Redesigning a minibinder against riboflavin kinase

The target is riboflavin kinase from Enterococcus faecium, possibly just one domain of it: ILVLLDSGQVKEAAKLLGCTYEVEGVVVHGDARGRLLGFPTANVKVKSTVHLPKEGVYVSEIKIGETWYPAMGSIGHNDTFGEGRELTVELYILDFNQDIYGEHVAVRWNQFLRDQVKFSSVEELIEQLKEDEQATAEYFSQQ

The starting binder has 63 residues and three helices: NEAINFAYYILKQMVKYFDDEEIRESARDMLILFEEVAEEGDEGDEKLESLLKKIYEFIKKFR

The binder's first helix lies across target F39, P40 and Y92 and a hydrophobic helical patch that includes V122, L125 and L129. Its far end and the following loop pair with the backbone of target F119, while the second helix reaches the target loop carrying A32 and L37.

All structures and binding outcomes here are computed, not measured. Each trial alters the template, meaning the best design so far.

1. Relative to the template, is Y8M/F18Y/F34K a tighter or a looser binder? Prediction: Neither. Binder position 8 moves from target F39 to P40, and K34 gives up the packing on target L37. Binder Y18 still covers target residues 119 to 122 and adds a hydrogen bond to the S120 backbone. The pose shifts, with gains and losses apparently cancelling, and the template stays.

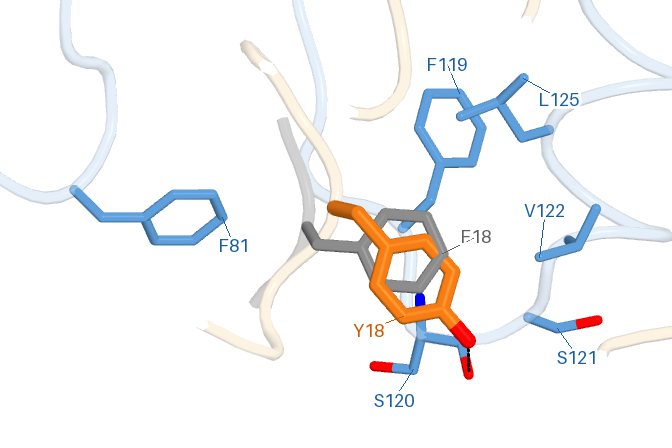
F18Y near target F119, S120 and V122, with the old side chain gray, the new one orange and target residues blue. The close-ups each come from a single predicted structure, whose polar contacts are dashed; the description keeps to bonds found in a majority of the models.

2. What is the verdict on F6L/Y8F/Q13M: tighter, looser or the same? Prediction: Same. In the first helix, L6 loses target I126 and F8 only grazes target L37. Binder M13 rests on target L125 as glutamine did, suggesting that this contact does not need an amide.

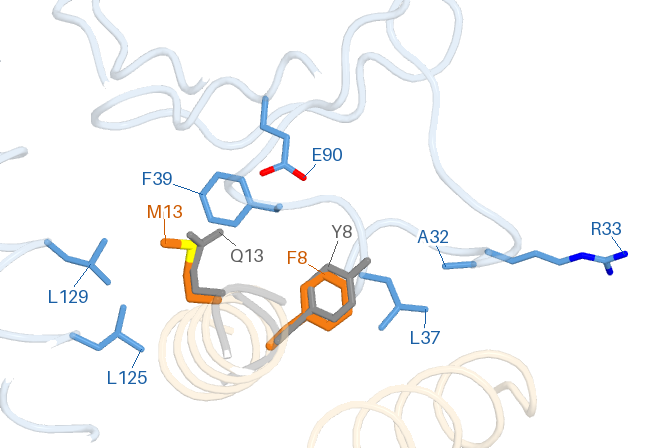
Y8F and Q13M with target L37, F39 and L125.

3. A quick check on K12P/E35Y/R63E: gain, loss or wash? Prediction: Wash. Binder P12 loses the salt bridge to target E90, Y35 moves from target A32 to D31, and E63 trades a hydrogen bond with target S121 for contact with V122. Proline usually strains a helix, and the contacts do not explain why it is tolerated.

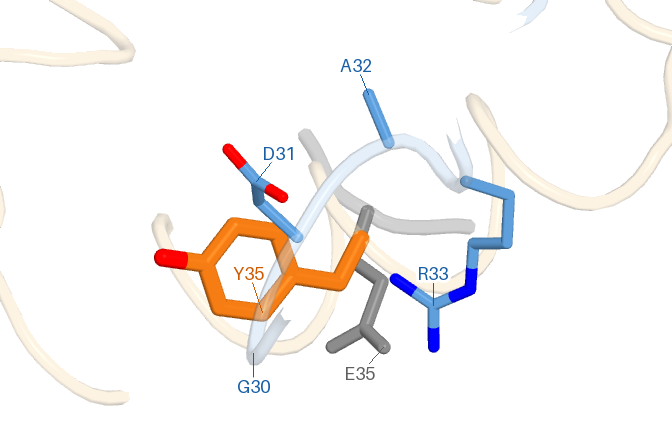
E35Y beside target D31, A32 and R33.

4. Does I10K/F18N/E39A bind more tightly or more loosely than the template? Prediction: Looser. The variant cannot be placed reliably. In the template, binder I10 lies against target L125 and F18 against target residues 119 to 122, while E39 has no stable partner. Putting polar groups on that largely hydrophobic surface is a plausible cause, though no change is isolated.

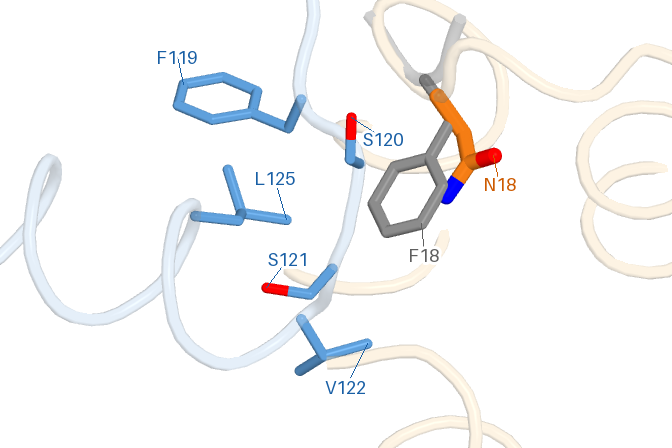
F18N overlaid on the template's pose, near target F119, V122 and L125.

5. Tighter, looser or the same for F6L/F34N/I59F? Prediction: Same. On the second helix, N34 replaces packing against target L37 with a hydrogen bond to its backbone, perhaps an even exchange. Binder L6 only brushes target Y92, and F59 in the third helix keeps the contact with target V122.

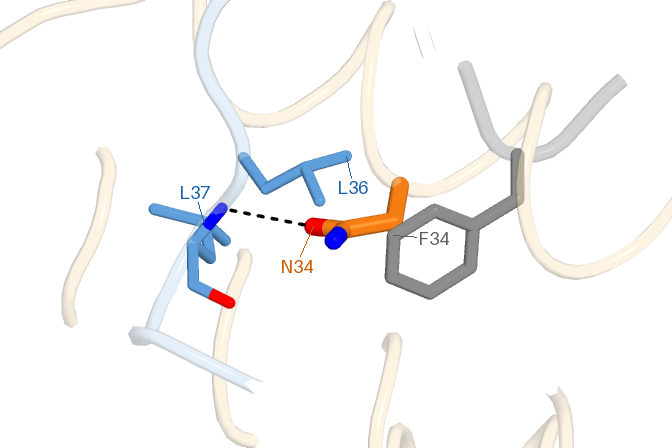
F34N beside target L36 and L37.

6. Is A38N/I59F/F62L a gain, a loss or a wash? Prediction: Wash. Binder A38 hardly reached the target, whereas N38 hydrogen-bonds to the backbone of target L37. Binder F59 and L62 both lean on target V122, but the backbone hydrogen bond from position 62 disappears, which may offset the new one.

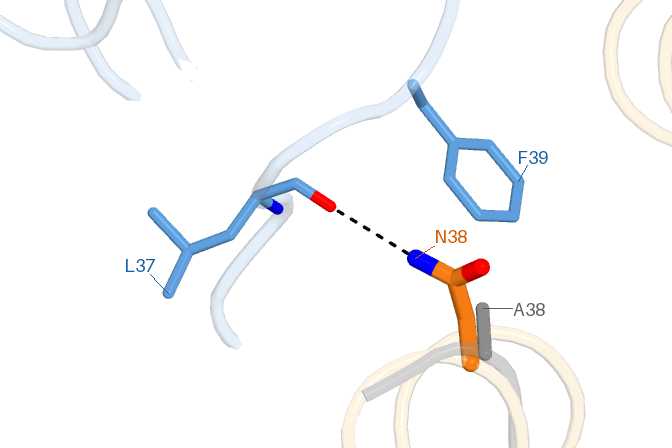
A38N near target L37 and F39, with the old binder overlaid on the new pose.

7. Against the template, is M14E/Y17F/R63Y tighter or looser? Prediction: Looser. No dependable pose emerges. The changes put a charge where binder M14 met target V122, remove the hydroxyl from Y17, which hydrogen-bonded to target Q116, and replace the terminal arginine beside target S121. Any of these could contribute.

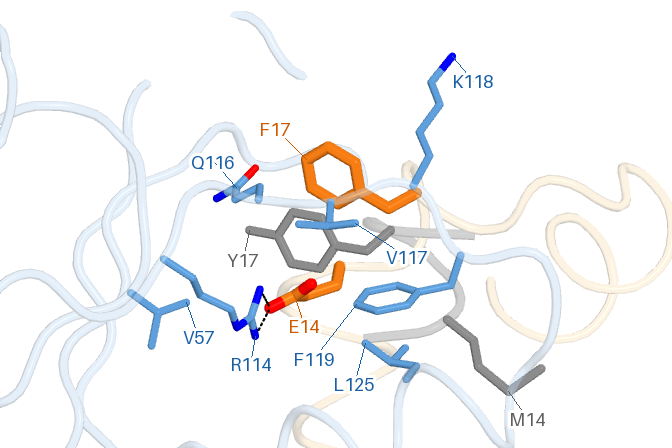
Y17F and M14E with target Q116, F119 and L125.

8. What is the call on K12E/Y17W: tighter, looser or the same? Prediction: Same. Binder E12 now faces target E90 with a like charge. W17 loses the hydrogen bond to target Q116 but retains its packing and the backbone pairing with target F119. Neither the salt bridge nor that side-chain hydrogen bond appears essential.

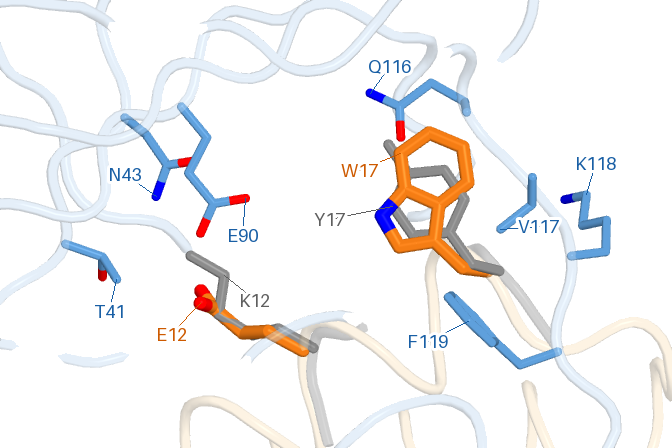
Y17W and K12E with target E90, Q116 and F119.

9. Gain, loss or wash for K16D/Y17W/F18D? Prediction: Loss. The variant's position on the target is uncertain. Since W17 is tolerated in trial 8, suspicion falls on the aspartates. One replaces the lysine that hydrogen-bonded to target T88, and the other removes the ring covering target F119 and V122.

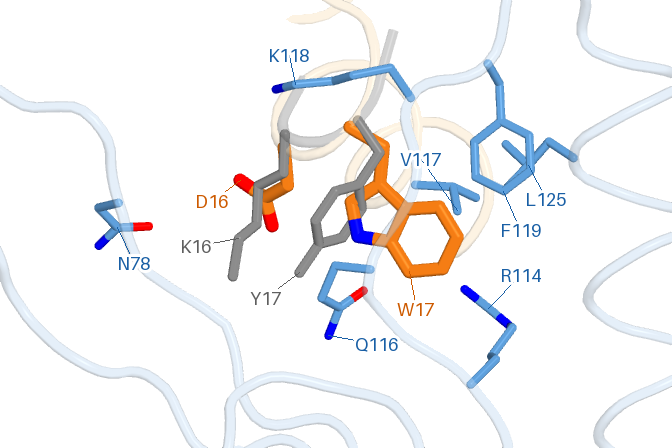
Y17W and K16D overlaid on the template's pose, near target N78, Q116 and F119.

10. Compared with the template, is L31F/E39Q tighter or looser? Prediction: Neither. Along the second helix, F31 loses leucine's contact with target A32, while Q39 picks up target R33. One contact with this loop seems to stand in for another.

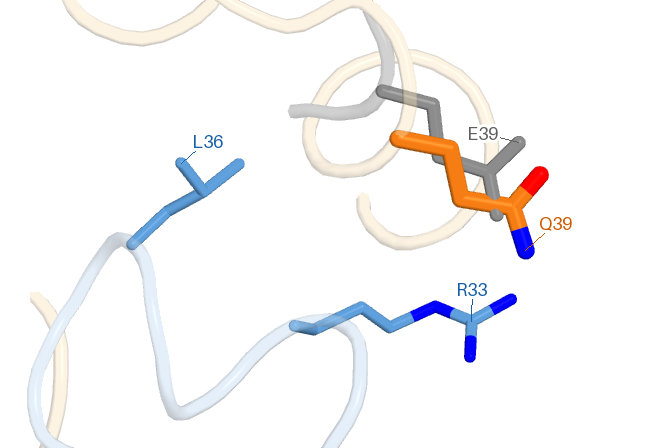
E39Q beside target R33 and L36.

11. Does N5Y/Q13K leave binding tighter, looser or the same? Prediction: Same. Binder Y5 extends from target P40 to F39 and N97. K13 keeps target L125, reaches L129, and adds a hydrogen bond to S74 and a salt bridge with E90. The contacts do not explain why this richer interface brings no benefit.

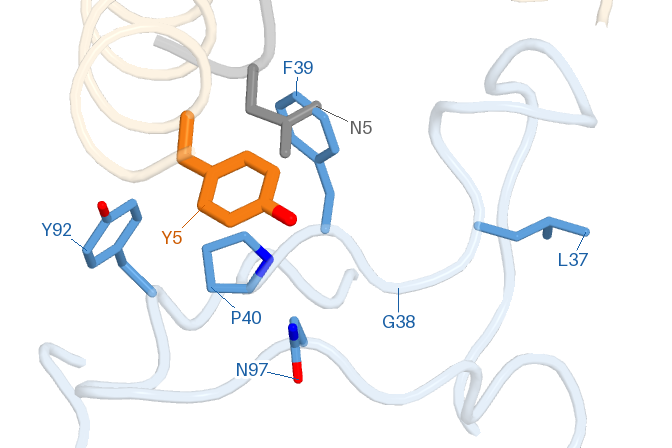
N5Y among target F39, P40 and N97.

12. A quick check on N5I/M14F/R63V: gain, loss or wash? Prediction: Loss. Binder N5, M14 and R63 met target P40, V122 and S121 respectively, but there is no trustworthy pose for their replacements. A rigid ring may fit position 14 less well than flexible methionine, although the other changes could also be responsible.

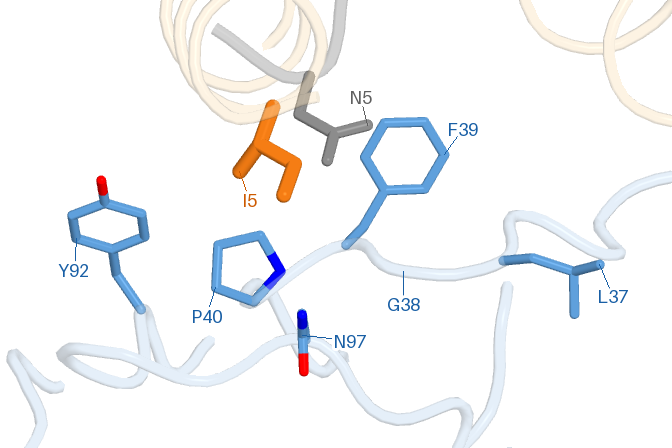
N5I near target P40, Y92 and N97.

13. Is Y9T/I10Y/E39Y a tighter or a looser binder than the template? Prediction: Looser. The new contacts cannot be assigned with confidence. Binder Y9 spanned target T41, Y92 and L129, which threonine is probably too short to do, and Y10 may crowd target L125. Position 39 had no lasting contact to lose.

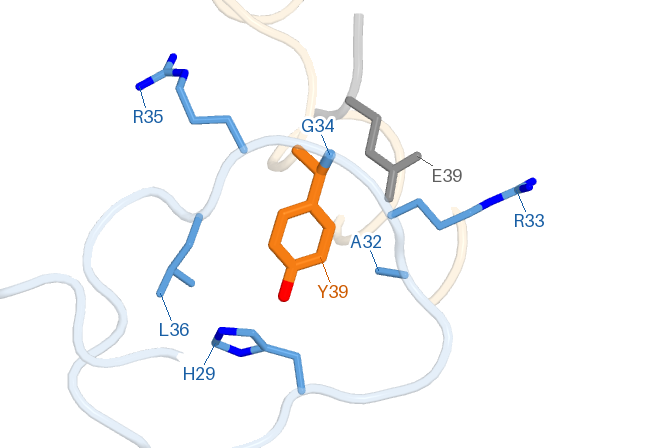
E39Y beside target R33, R35 and L36.

14. What is the verdict on F18W/L31R: tighter, looser or the same? Prediction: Same. Binder W18 keeps phenylalanine's contacts and reaches target L125, so the site seems to have room for a larger ring. Meanwhile, R31 leaves target A32, and binder M14 comes off target V122.

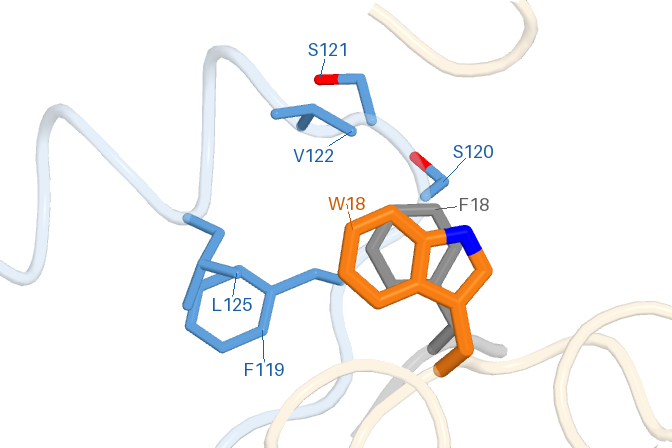
F18W with target F119, V122 and L125.

15. Is I10A/K16R a gain, a loss or a wash? Prediction: Wash. The small A10 only skims target L125, I126 and L129. Binder R16 still hydrogen-bonds to target T88 and adds a bond to the H77 backbone and a salt bridge with E90, possibly compensating. The starting design remains the template.

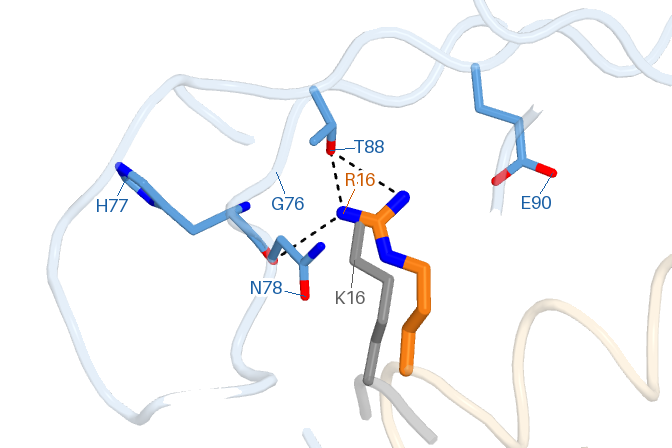
K16R with target H77, T88 and E90.

16. Relative to the template, is N5G/F18M/F34V tighter or looser? Prediction: Much tighter. Binder M18 keeps target F119, S121 and V122 and reaches L125, while G5 nearly lets go of target P40 and V34 leaves target L37. The pose shifts, bringing binder I4 onto target F39 and F6 onto target Y92. Smaller or more flexible side chains may let the binder settle better, but no single change can take the credit. All three carry forward.

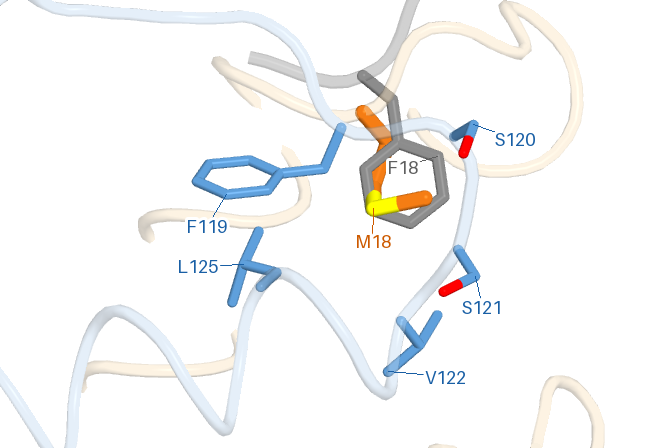
F18M with target F119, S121, V122 and L125.

17. Tighter, looser or the same for D19E/E39N/L48K? Prediction: Tighter. In the binder's loop, the longer E19 preserves the backbone pairing with target F119 and extends its packing from K118 to F119 and S120. Binder N39 swaps the current template's salt bridge with target R33 for a hydrogen bond to the G34 backbone, and K48 in the third helix just grazes target L36. A closer fit to both target loops may explain the gain. This becomes the template.

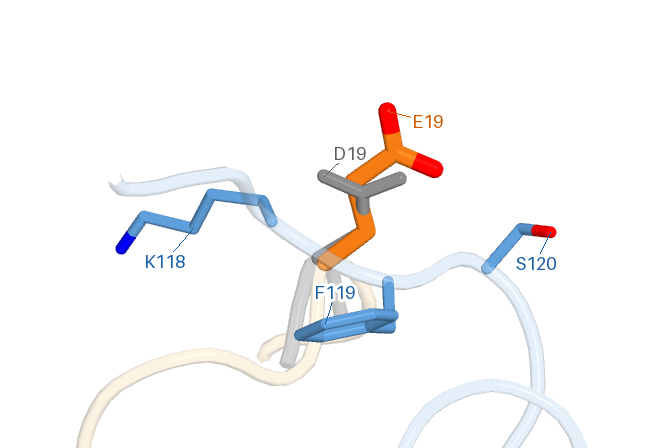
D19E beside target K118, F119 and S120.

18. Gain, loss or wash for G5N/Q13R/V34F? Prediction: Loss. Binder N5 regains target P40, and F34 lies on target F39 where valine met L37. R13 keeps target L125 and L129 while adding a hydrogen bond to S74 and a salt bridge with E90. These contacts look favorable and do not explain the result, though burying a charge or adding bulk could carry a cost. The template stays.

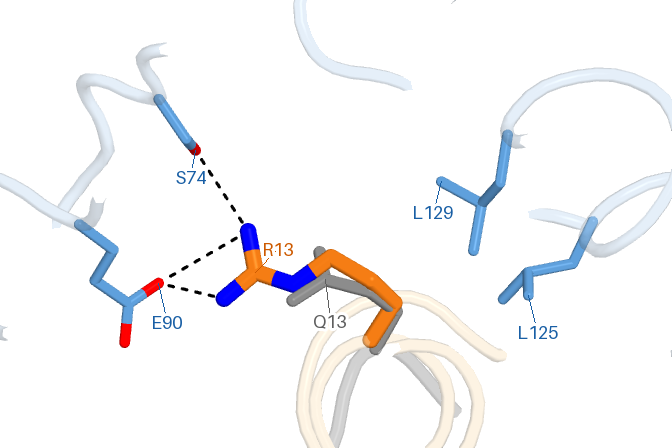
Q13R with target S74, E90, L125 and L129.

19. Does G5N/E43F bind more tightly or more loosely than the template? Prediction: Tighter. Where glycine made only glancing contact, binder N5 rests on target P40 and hydrogen-bonds to N97. In the loop after the second helix, F43 gives up a salt bridge with target R35 and contact with L36 to meet the aromatic F39. Both changes are kept. Since G5N also appears in trial 18, that loss more likely involves Q13R or V34F.

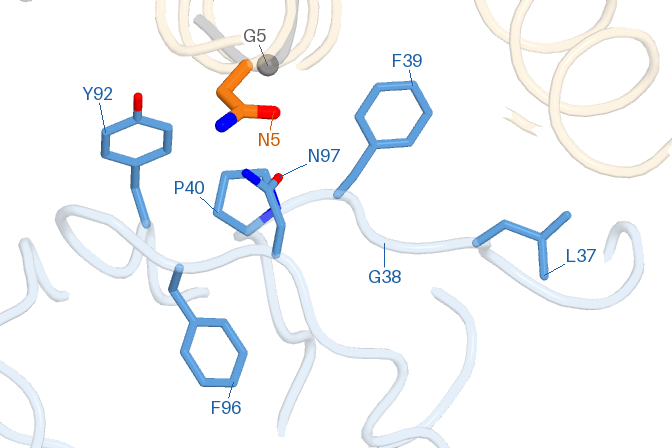
G5N among target F39, P40 and N97.

The best design comes from trial 19. It differs from the start by F18M/D19E/F34V/E39N/E43F/L48K and is predicted to bind far more tightly, with a confidently modelled interface.

Its sequence is: NEAINFAYYILKQMVKYMEDEEIRESARDMLILVEEVANEGDFGDEKKESLLKKIYEFIKKFR

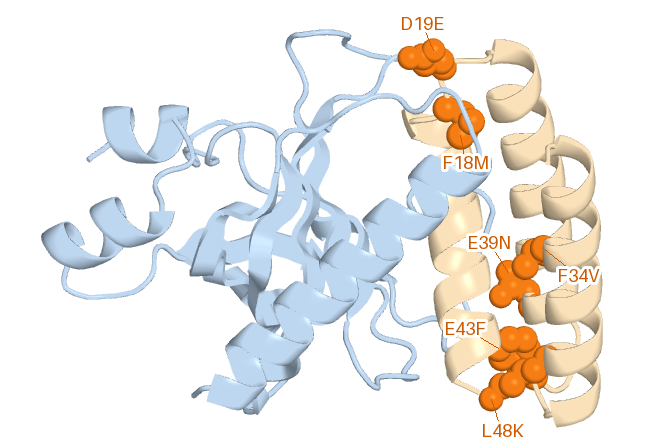
The final complex, with the target pale blue, the binder pale orange and side chains that differ from the start as orange spheres.

The predictions favor a largely hydrophobic face on the binder's first helix. F6 and Y9 cover target Y92 and L129, while I10 and M14 meet the target helix running from V122 to L129. Position 17 suits tyrosine or tryptophan, and the backbones of positions 17 and 19 pair with target F119. Between them, position 18 wants a sizeable, mostly nonpolar side chain: methionine appears in the best design, and aromatic rings are tolerated.

Around target R35 to F39, the favored binder combination is a compact V34, an N39 that hydrogen-bonds to backbone, and an aromatic F43, with N5 nearby on target P40 and N97.

The predictions argue against small polar residues at binder position 18, lysine or tyrosine at 10, glutamate or phenylalanine at 14, aspartate at 16 and shrinking Y9, although each warning comes from combined changes. They also give little reason to chase salt bridges with target E90, since no variant that adds one from position 13 or 16 improves predicted binding.